Antibody variants against an AbiEii/AbiGii family nucleotidyl transferase

The target is a nucleotidyl transferase of the AbiEii/AbiGii toxin family from Bacteroidota: MTRCFVLSDLFAGKMHALVFRNWKSRVKGRDWYDFEWYVRNGTELNFDHLQERIRQFDGLELNKEQFIEKLKERLAHTDINAVKRDVQRFVVNPEELEIWSNDYFLQVADMIRFK

The starting antibody Fv, with each chain numbered sequentially, is: VH: EVQLVESGGGLVQPGGSLRLSCAASGFDFNRFPMNWVRQAPGKGLEWVGEIRLKVQDYTTHYAESVKGRFTISRDDSKNSLYLQMNSLKTEDTAVYYCARDIALLSPKSSRSISLYPWGQGTTVTVSS VL: DIVMTQTPLSLSVTPGQPASISCKSSQSLLSSDGKTYLNWVLQKPGQSPQRLIYEASNRASGVPDRFSGSGSGTDFTLKISRVEAEDVGVYYCMQSLSNPTFGQGTKLEIK

Predicted complex (target, then binder):
């Protein structure tokens, strides 16, 4: 069944974008929305795929623990209100954003399952 | 538009059984925990129970007043939530609401429940 | 089970005047994650419940700013700065630190 395999790779691509996307002053709230969506969906993260993208595009070799550290650093220190303002343009049900906080997304990161 | 519609209420004898349904639309049902809350005639609200996500093994929790008699289940492919009520008592007479929990619970954190929206309710009457 | 006690159980208010509803819990609602799991819900006549306040003081989306929640530990307050006709209904506090429990409700009526 190829659908589950495609999703785990797409999740890896989104996680790469969330952690390593180089923004100037504007966050991409879509990356945070998709991260939450993949976790809520129960999608397993293909870490081998993610690791290859990091090596290829960023010149780094990270294990799972090091990746999670970088992810949590990004989640803890980004202005969550800027994220919410950016994503409001795309969200059908804006009430879903009410629970969004830096701490909430740190909890979402703890729920990541690896392939 | 996010909607929850309860059905299956009716009149039943004490000791009987009844199955309630809640049809969901307008959101990705399989990504949210779901709850049942009831309201006896002229009384306040009483939480009945919850069911969590597939990624959380569909874990359920119940109010003590219904534990062992009520079972919550869900069918994510049909966007449907269910409440199986067995060994019904007259004090189970109430309007039954389904409600979506918009919070995602971490395995390490305490419970967080933020119920929105609520359905319109379906009435269960348990009487001889 | 955590017992939630509301006062008053009934409140009659002149339009434009403030209203205040108290809610007390039998134990602290502060969690180890630093959050306070106290919610306020409104049920208007003939309608299903709707949420007003979560985490003690946060207004839900679409709730007018005349509604405010405050308190910590075991003592909580919902305030309406200027009551309007559409505010009529029964107000419930609810704890969600454990299996949720509700207060008895406070019926708000217009004089």
């Amino acid at each position: 069944m190829t659908r589950c395999f495609v999703l785990s790779d797409l999740f890896a691509g989104k996680m790469h974008a969330l952690v390593f996307r180089n923004w100037k002053s504007r966050v991409k709230g879509r990356d945070w929305y998709d991260f939450e969506w993949y976790v809520r969906n129960g999608t397993e993260l293909n870490f081998d795929h993610l690791q290859e993208r990091i090596r290829q595009f960023d010149g780094l070799e990270l294990n799972k623990e090091q990746f999670i550290e970088k992810l949590k650093e990004r989640l803890a220190h980004t202005d969550i209100n800027a994220v919410k303002r950016d994503v409001q343009r795309f969200v059908v049900n804006p009430e879903e954003l009410e629970i969004w906080s830096n701490d909430y997304f740190l909890q979402v990161a703890d729920m990541i399952r690896f392939k | 538009e996010v909607q929850l519609v309860e059905s299956g209420g009716g009149l039943v004898q004490p000791g009987g059984s009844l199955r309630l349904s809640c049809a969901a639309s307008g959101f990705d049902f399989n990504r949210f925990p779901m709850n049942w809350v009831r309201q006896a005639p002229g009384k306040g609200l009483e939480w009945v129970g919850e069911i969590r996500l597939k990624v959380q093994d569909y874990t359920t929790h119940y109010a003590e007043s219904v534990k062992g008699r009520f079972t919550i289940s869900r069918d994510d492919s049909k966007n449907s939530l269910y409440l199986q009520m067995n060994s019904l008592k007259t004090e189970d007479t109430a309007v039954y609401y389904c409600a979506r929990d918009i919070a995602l619970l971490s395995p390490k954190s305490s419970r967080s429940i933020s119920l929105y929206p609520w359905g319109q309710g379906t009435t269960v009457t348990v009487s001889s | 089970d955590i017992v939630m006690t509301q006062t008053p159980l009934s409140l009659s208010v002149t339009p434009g005047q403030p209203a205040s509803i108290s809610c007390k819990s039998s134990q602290s609602l502060l969690s180890s994650d630093g959050k306070t799991y106290l919610n306020w819900v409104l049920q208007k006549p003939g309608q299903s419940p709707q949420r007003l306040i979560y985490e003690a003081s946060n207004r839900a989306s679409g709730v007018p700013d005349r509604f405010s929640g405050s308190g910590s530990g075991t003592d909580f307050t919902l305030k309406i700065s200027r009551v309007e006709a559409e505010d009529v209904g029964v107000y419930y506090c609810m704890q969600s630190l454990s299996n949720p429990t509700f207060g008895q409700g406070t019926k708000l009526e217009i004089k």

All structures and outcomes here are computed predictions, and none has been tested experimentally.

The first variant changes heavy G to L at position 26 and V to E at position 55. The predicted effect is strongly negative. In the parent, heavy G26 grazes target N93, while heavy V55 rests on target G42 and makes a backbone hydrogen bond to target R113. The variant cannot be placed reliably, so the cause remains unclear.

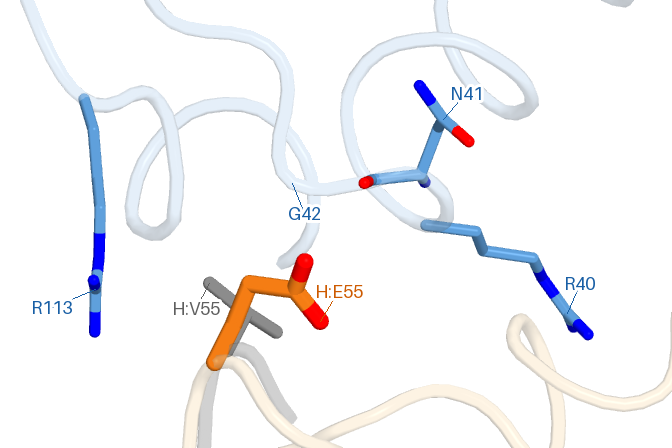
Heavy V to E at position 55, overlaid on the parent's pose, with the old side chain gray, the new one orange and target R40, N41, G42 and R113 blue. Throughout, dashed lines are the polar contacts of just the one model drawn; the description keeps to bonds found in a majority of the models.

Heavy N to F at position 30 with light K to R at position 35 is predicted to stabilize the complex greatly. Both old residues make only marginal contact. Heavy F30 now lies against target W37 and N41, and light R35 hydrogen bonds to target S101 and the I99 backbone. The aromatic surface and arginine's extra donors may both contribute. This variant becomes the parent.

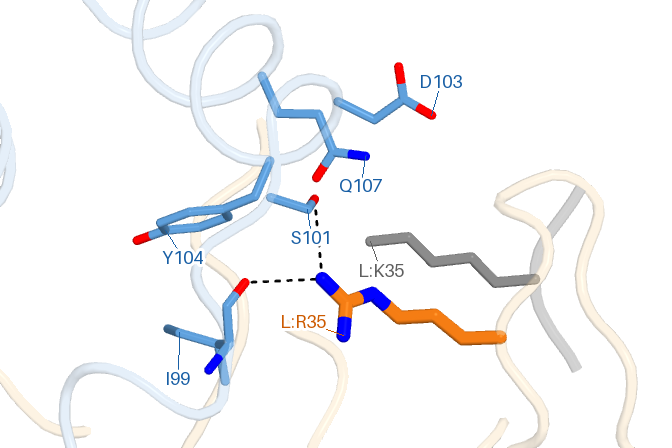
Light K to R at position 35, with target I99, S101 and Y104.

Changing heavy F to L at position 32 and P to K at position 107 is predicted to be advantageous. Heavy position 32 trades packing on target E96 for a slight touch on target R40, while heavy position 107 still meets target D110 and M111. These contacts do not explain the gain. Both mutations are carried forward.

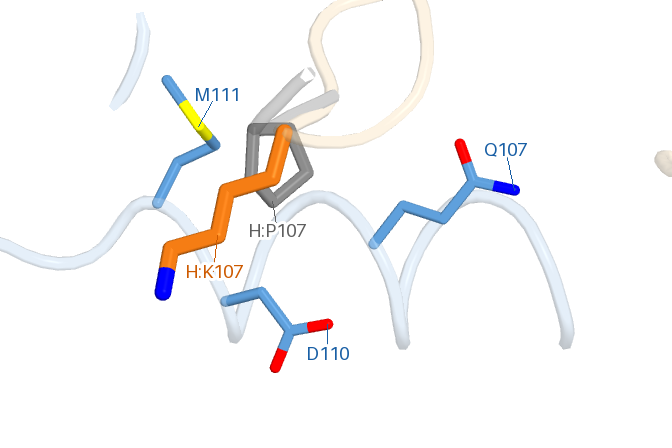
Heavy P to K at position 107, with target D110 and M111.

Heavy F to Y at position 27 with I to E at position 102 is predicted to be very damaging. Heavy position 27 loses its faint contact with target N93. Heavy E102 brings a negative charge close to target E98, and heavy R100 loses its salt bridge to target E95. Repulsion at this acidic patch is a plausible cause.

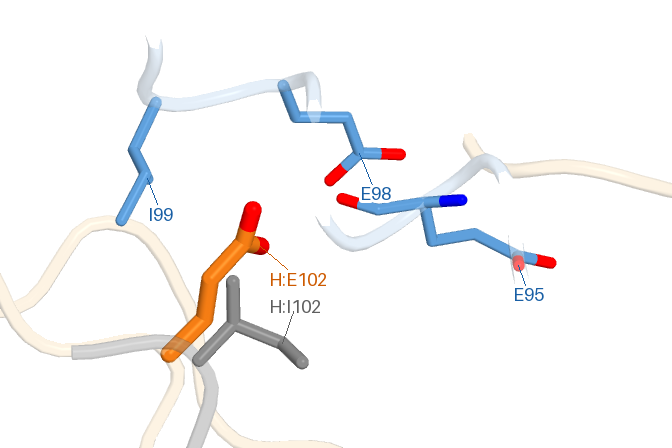
Heavy I to E at position 102, with target E95, E98 and I99.

For heavy F to L at position 30 and L to P at position 105, the predicted effect is negative. Heavy L30 keeps target N41 but loses W37. Heavy L105 covers target V39, R40 and M111, whereas proline only brushes M111. Reduced packing at either site could be responsible.

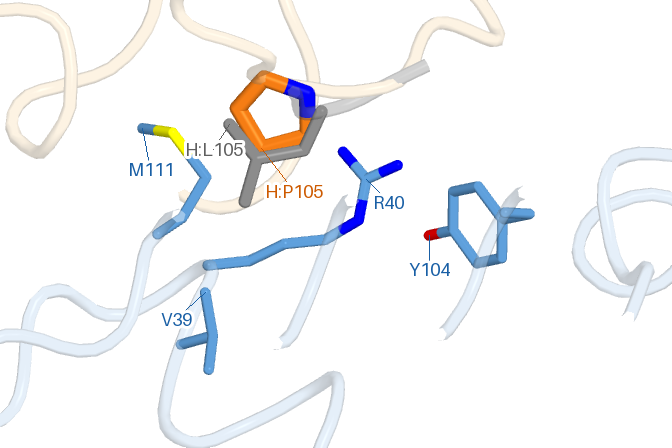
Heavy L to P at position 105, with target V39, R40 and M111.

Pairing heavy L to P at position 105 with light N to P at position 99 is predicted to destabilize the complex. Light position 99 has no persistent target contact in either form. Heavy P105 retains target M111 but loses V39 and R40, making it the likelier cause.

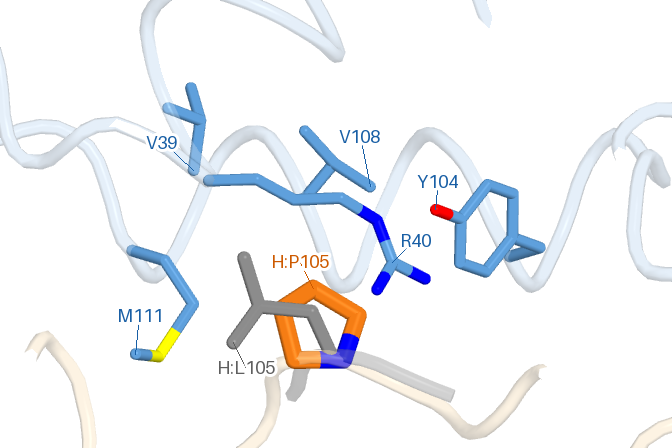
Heavy L to P at position 105, with target V39, R40, V108 and M111.

With heavy L to D at position 32 and I to V at position 113, the predicted effect is positive. Heavy D32 forms a salt bridge with target R40, which leucine hardly reaches, while heavy position 113 contacts target I99 either way. The charge pair is a plausible explanation, though its effect is not isolated. Both mutations join the parent.

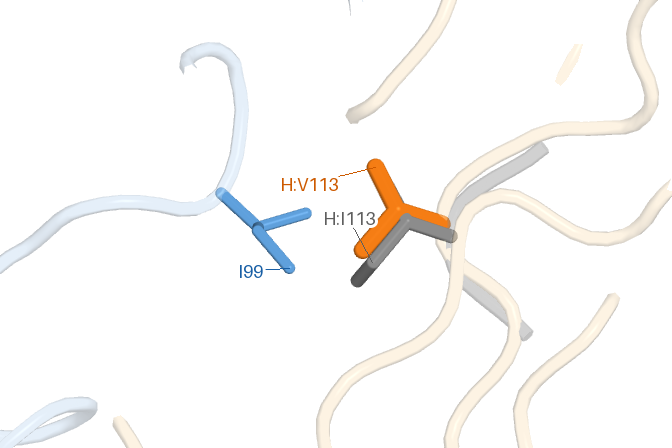
Heavy I to V at position 113, with target I99.

Heavy V to S at position 55 with L to Y at position 104 is predicted to be damaging. Serine hydrogen bonds to the target R40 backbone but gives up valine's contacts with target G42 and R113. Tyrosine meets target I99 and Y104, as leucine does. Lost packing at the first site or added bulk at the second may matter.

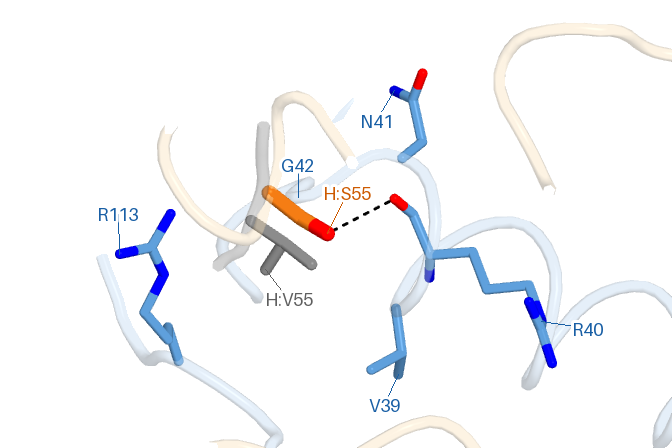
Heavy V to S at position 55, with target R40, G42 and R113.

Changing heavy F to M at position 27 and L to V at position 105 is predicted to destabilize the complex greatly. Heavy position 27 still grazes target N93. In this parent, heavy L105 spans target V39, R40, Y104 and M111, but valine reaches only M111. It seems too short, although the methionine may also disturb its own loop.

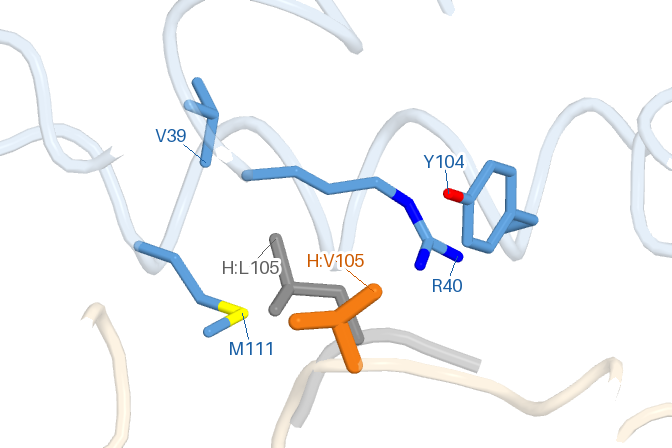
Heavy L to V at position 105, with target V39, R40, Y104 and M111.

Heavy F to L at position 30 and L to P at position 105 return on the current parent, and the predicted effect is strongly negative. Heavy L30 loses target W37 and R40. Heavy P105 contacts target Y104, V108 and M111 but leaves V39 and R40. Withdrawing packing from target R40 at both sites may explain the larger penalty.

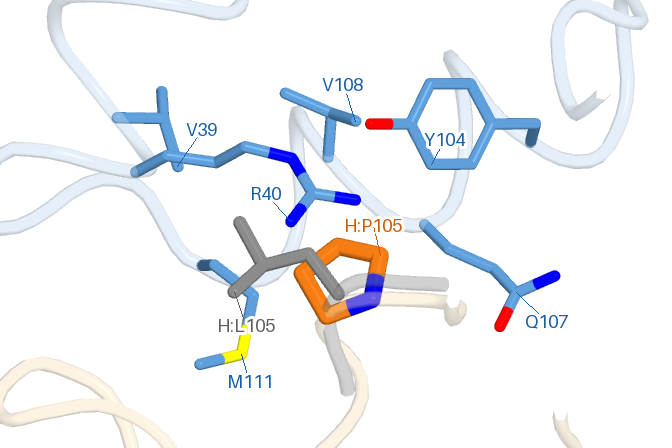
Heavy L to P at position 105, with target R40, Y104, V108 and M111.

Heavy V to F at position 113 with light R to I at position 35 is predicted to be very damaging, and no dependable binding pose emerges. Both parent residues lie against target I99. Isoleucine cannot make arginine's side-chain hydrogen bonds to target I99 and S101, and phenylalanine may crowd the site.

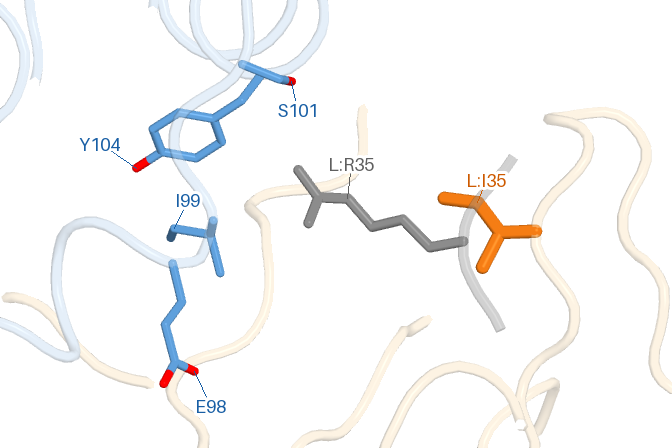
Light R to I at position 35, with target I99 and S101.

Heavy V to L at position 55 with K to S at position 107 is predicted to be tolerated, with little net change. Leucine keeps target G42 but loses the backbone hydrogen bond to target R113, and serine lets go of target M111. Those lost contacts appear dispensable here. The parent stays as it is.

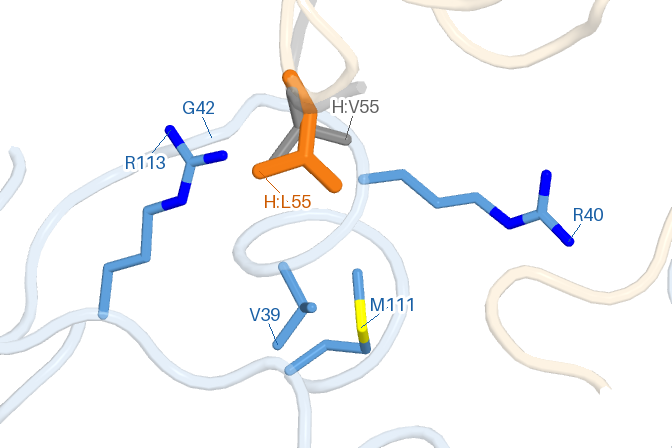
Heavy V to L at position 55, with target G42 and R113.

For heavy F to T at position 27 and D to L at position 28, the predicted effect is strongly negative. Leucine cannot replace the hydrogen bond from heavy D28 to target W37. Heavy F27 only skims target N93 but may support the loop's shape. Both explanations are tentative because the variant's pose is uncertain.

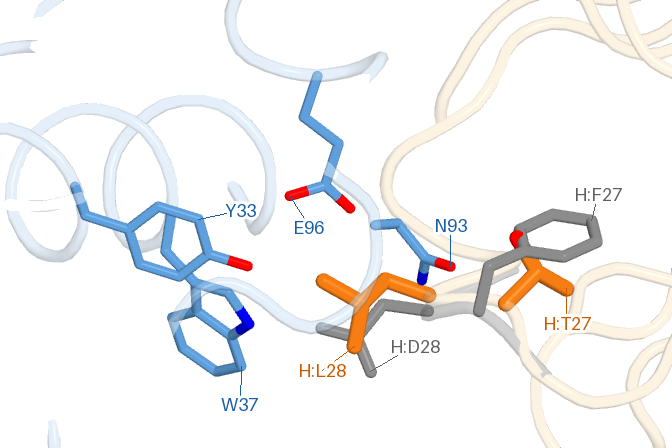
Heavy F to T at position 27 and D to L at position 28, overlaid on the parent's pose, with target W37 and N93.

Heavy F to L at position 30 with I to Y at position 102 is predicted to destabilize the complex severely. Heavy L30 loses target W37 and R40. Tyrosine trades packing on target E95 for E96 and I99 and hydrogen bonds to the E96 backbone, but the salt bridge between heavy D32 and target R40 disappears. The new contacts apparently fail to compensate.

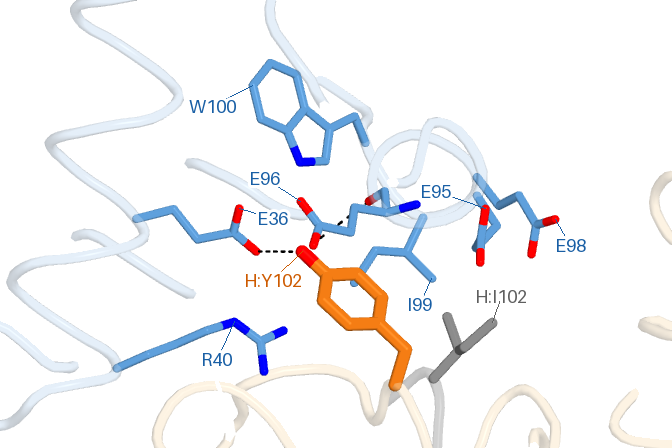
Heavy I to Y at position 102, with target E95, E96 and I99.

Combining heavy F to L at position 30 with I to H at position 102 is predicted to be very damaging too. Histidine hydrogen bonds to the target E95 backbone and meets target E96, E98 and I99. Again the heavy F30 ring and the heavy D32 salt bridge are lost, so histidine's own effect cannot be separated.

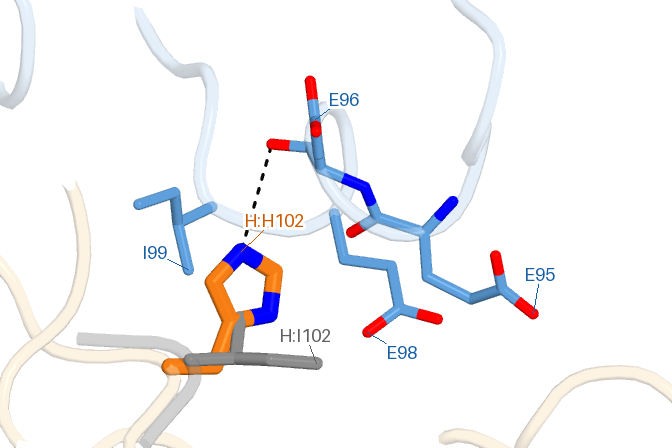
Heavy I to H at position 102, with target E95, E96, E98 and I99.

With heavy R to S at position 31 and light R to K at position 35, the predicted effect is negative. Serine keeps the backbone hydrogen bond to target R40 but forfeits salt bridges to target E36 and E96. Lysine no longer holds target I99 or S101, suggesting that positive charge alone cannot sustain those contacts.

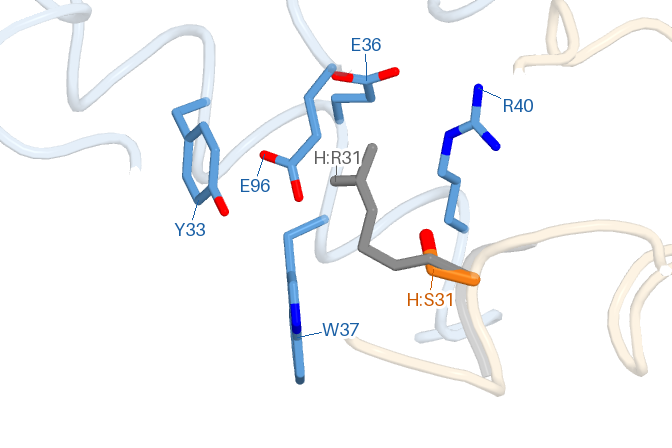
Heavy R to S at position 31, with target E36, R40 and E96.

Heavy I to L at position 102 with L to T at position 104 has a roughly neutral predicted effect. Heavy L102 preserves packing on target E95, and heavy T104 keeps target Y104 while losing I99. A new salt bridge from heavy R100 to target E96 may offset a lost hydrogen bond from light R35 to target S101. Neither mutation is kept.

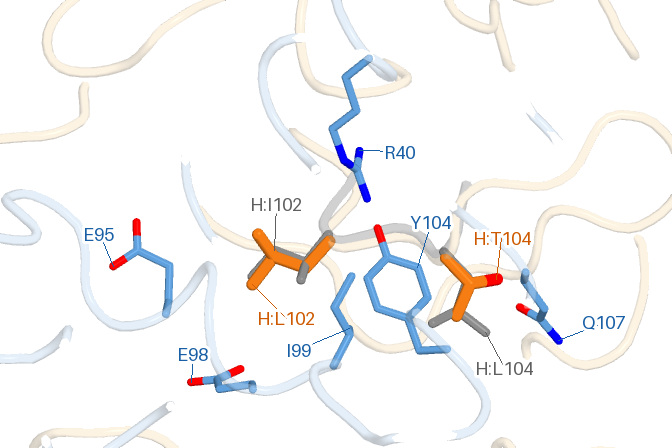
Heavy I to L at position 102 and L to T at position 104, with target E95, I99 and Y104.

The best design overall carries heavy F30, D32, K107 and V113 and light R35, and its predicted effect relative to the start is strongly positive: VH: EVQLVESGGGLVQPGGSLRLSCAASGFDFFRDPMNWVRQAPGKGLEWVGEIRLKVQDYTTHYAESVKGRFTISRDDSKNSLYLQMNSLKTEDTAVYYCARDIALLSKKSSRSVSLYPWGQGTTVTVSS VL: DIVMTQTPLSLSVTPGQPASISCKSSQSLLSSDGRTYLNWVLQKPGQSPQRLIYEASNRASGVPDRFSGSGSGTDFTLKISRVEAEDVGVYYCMQSLSNPTFGQGTKLEIK

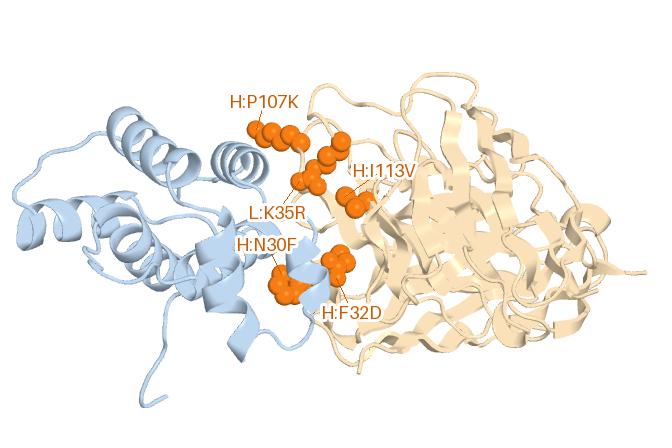
The final complex, with the target pale blue, the binder pale orange and side chains that differ from the start as orange spheres.

The predictions favor a binder that surrounds target R40. That means an aromatic ring at heavy position 30 reaching target W37, an acidic side chain at heavy position 32, and a leucine at heavy position 105 spanning target V39 to M111. They also favor arginines facing the target's glutamates: heavy R31 at E36 and E96, heavy R100 at E95, and light R51 at E98. Arginine at light position 35 supplies hydrogen bonds to target I99 and S101, and medium aliphatic side chains suit heavy positions 55, 102 and 113.

The predictions disfavor variants with proline or valine at heavy position 105, leucine at heavy position 30, acidic or aromatic residues at heavy position 102, or polar ones at heavy position 55. Variants replacing heavy G26, F27, D28 or R31, or light R35, also fare poorly. Because the mutations come in pairs, each single-position preference remains an inference.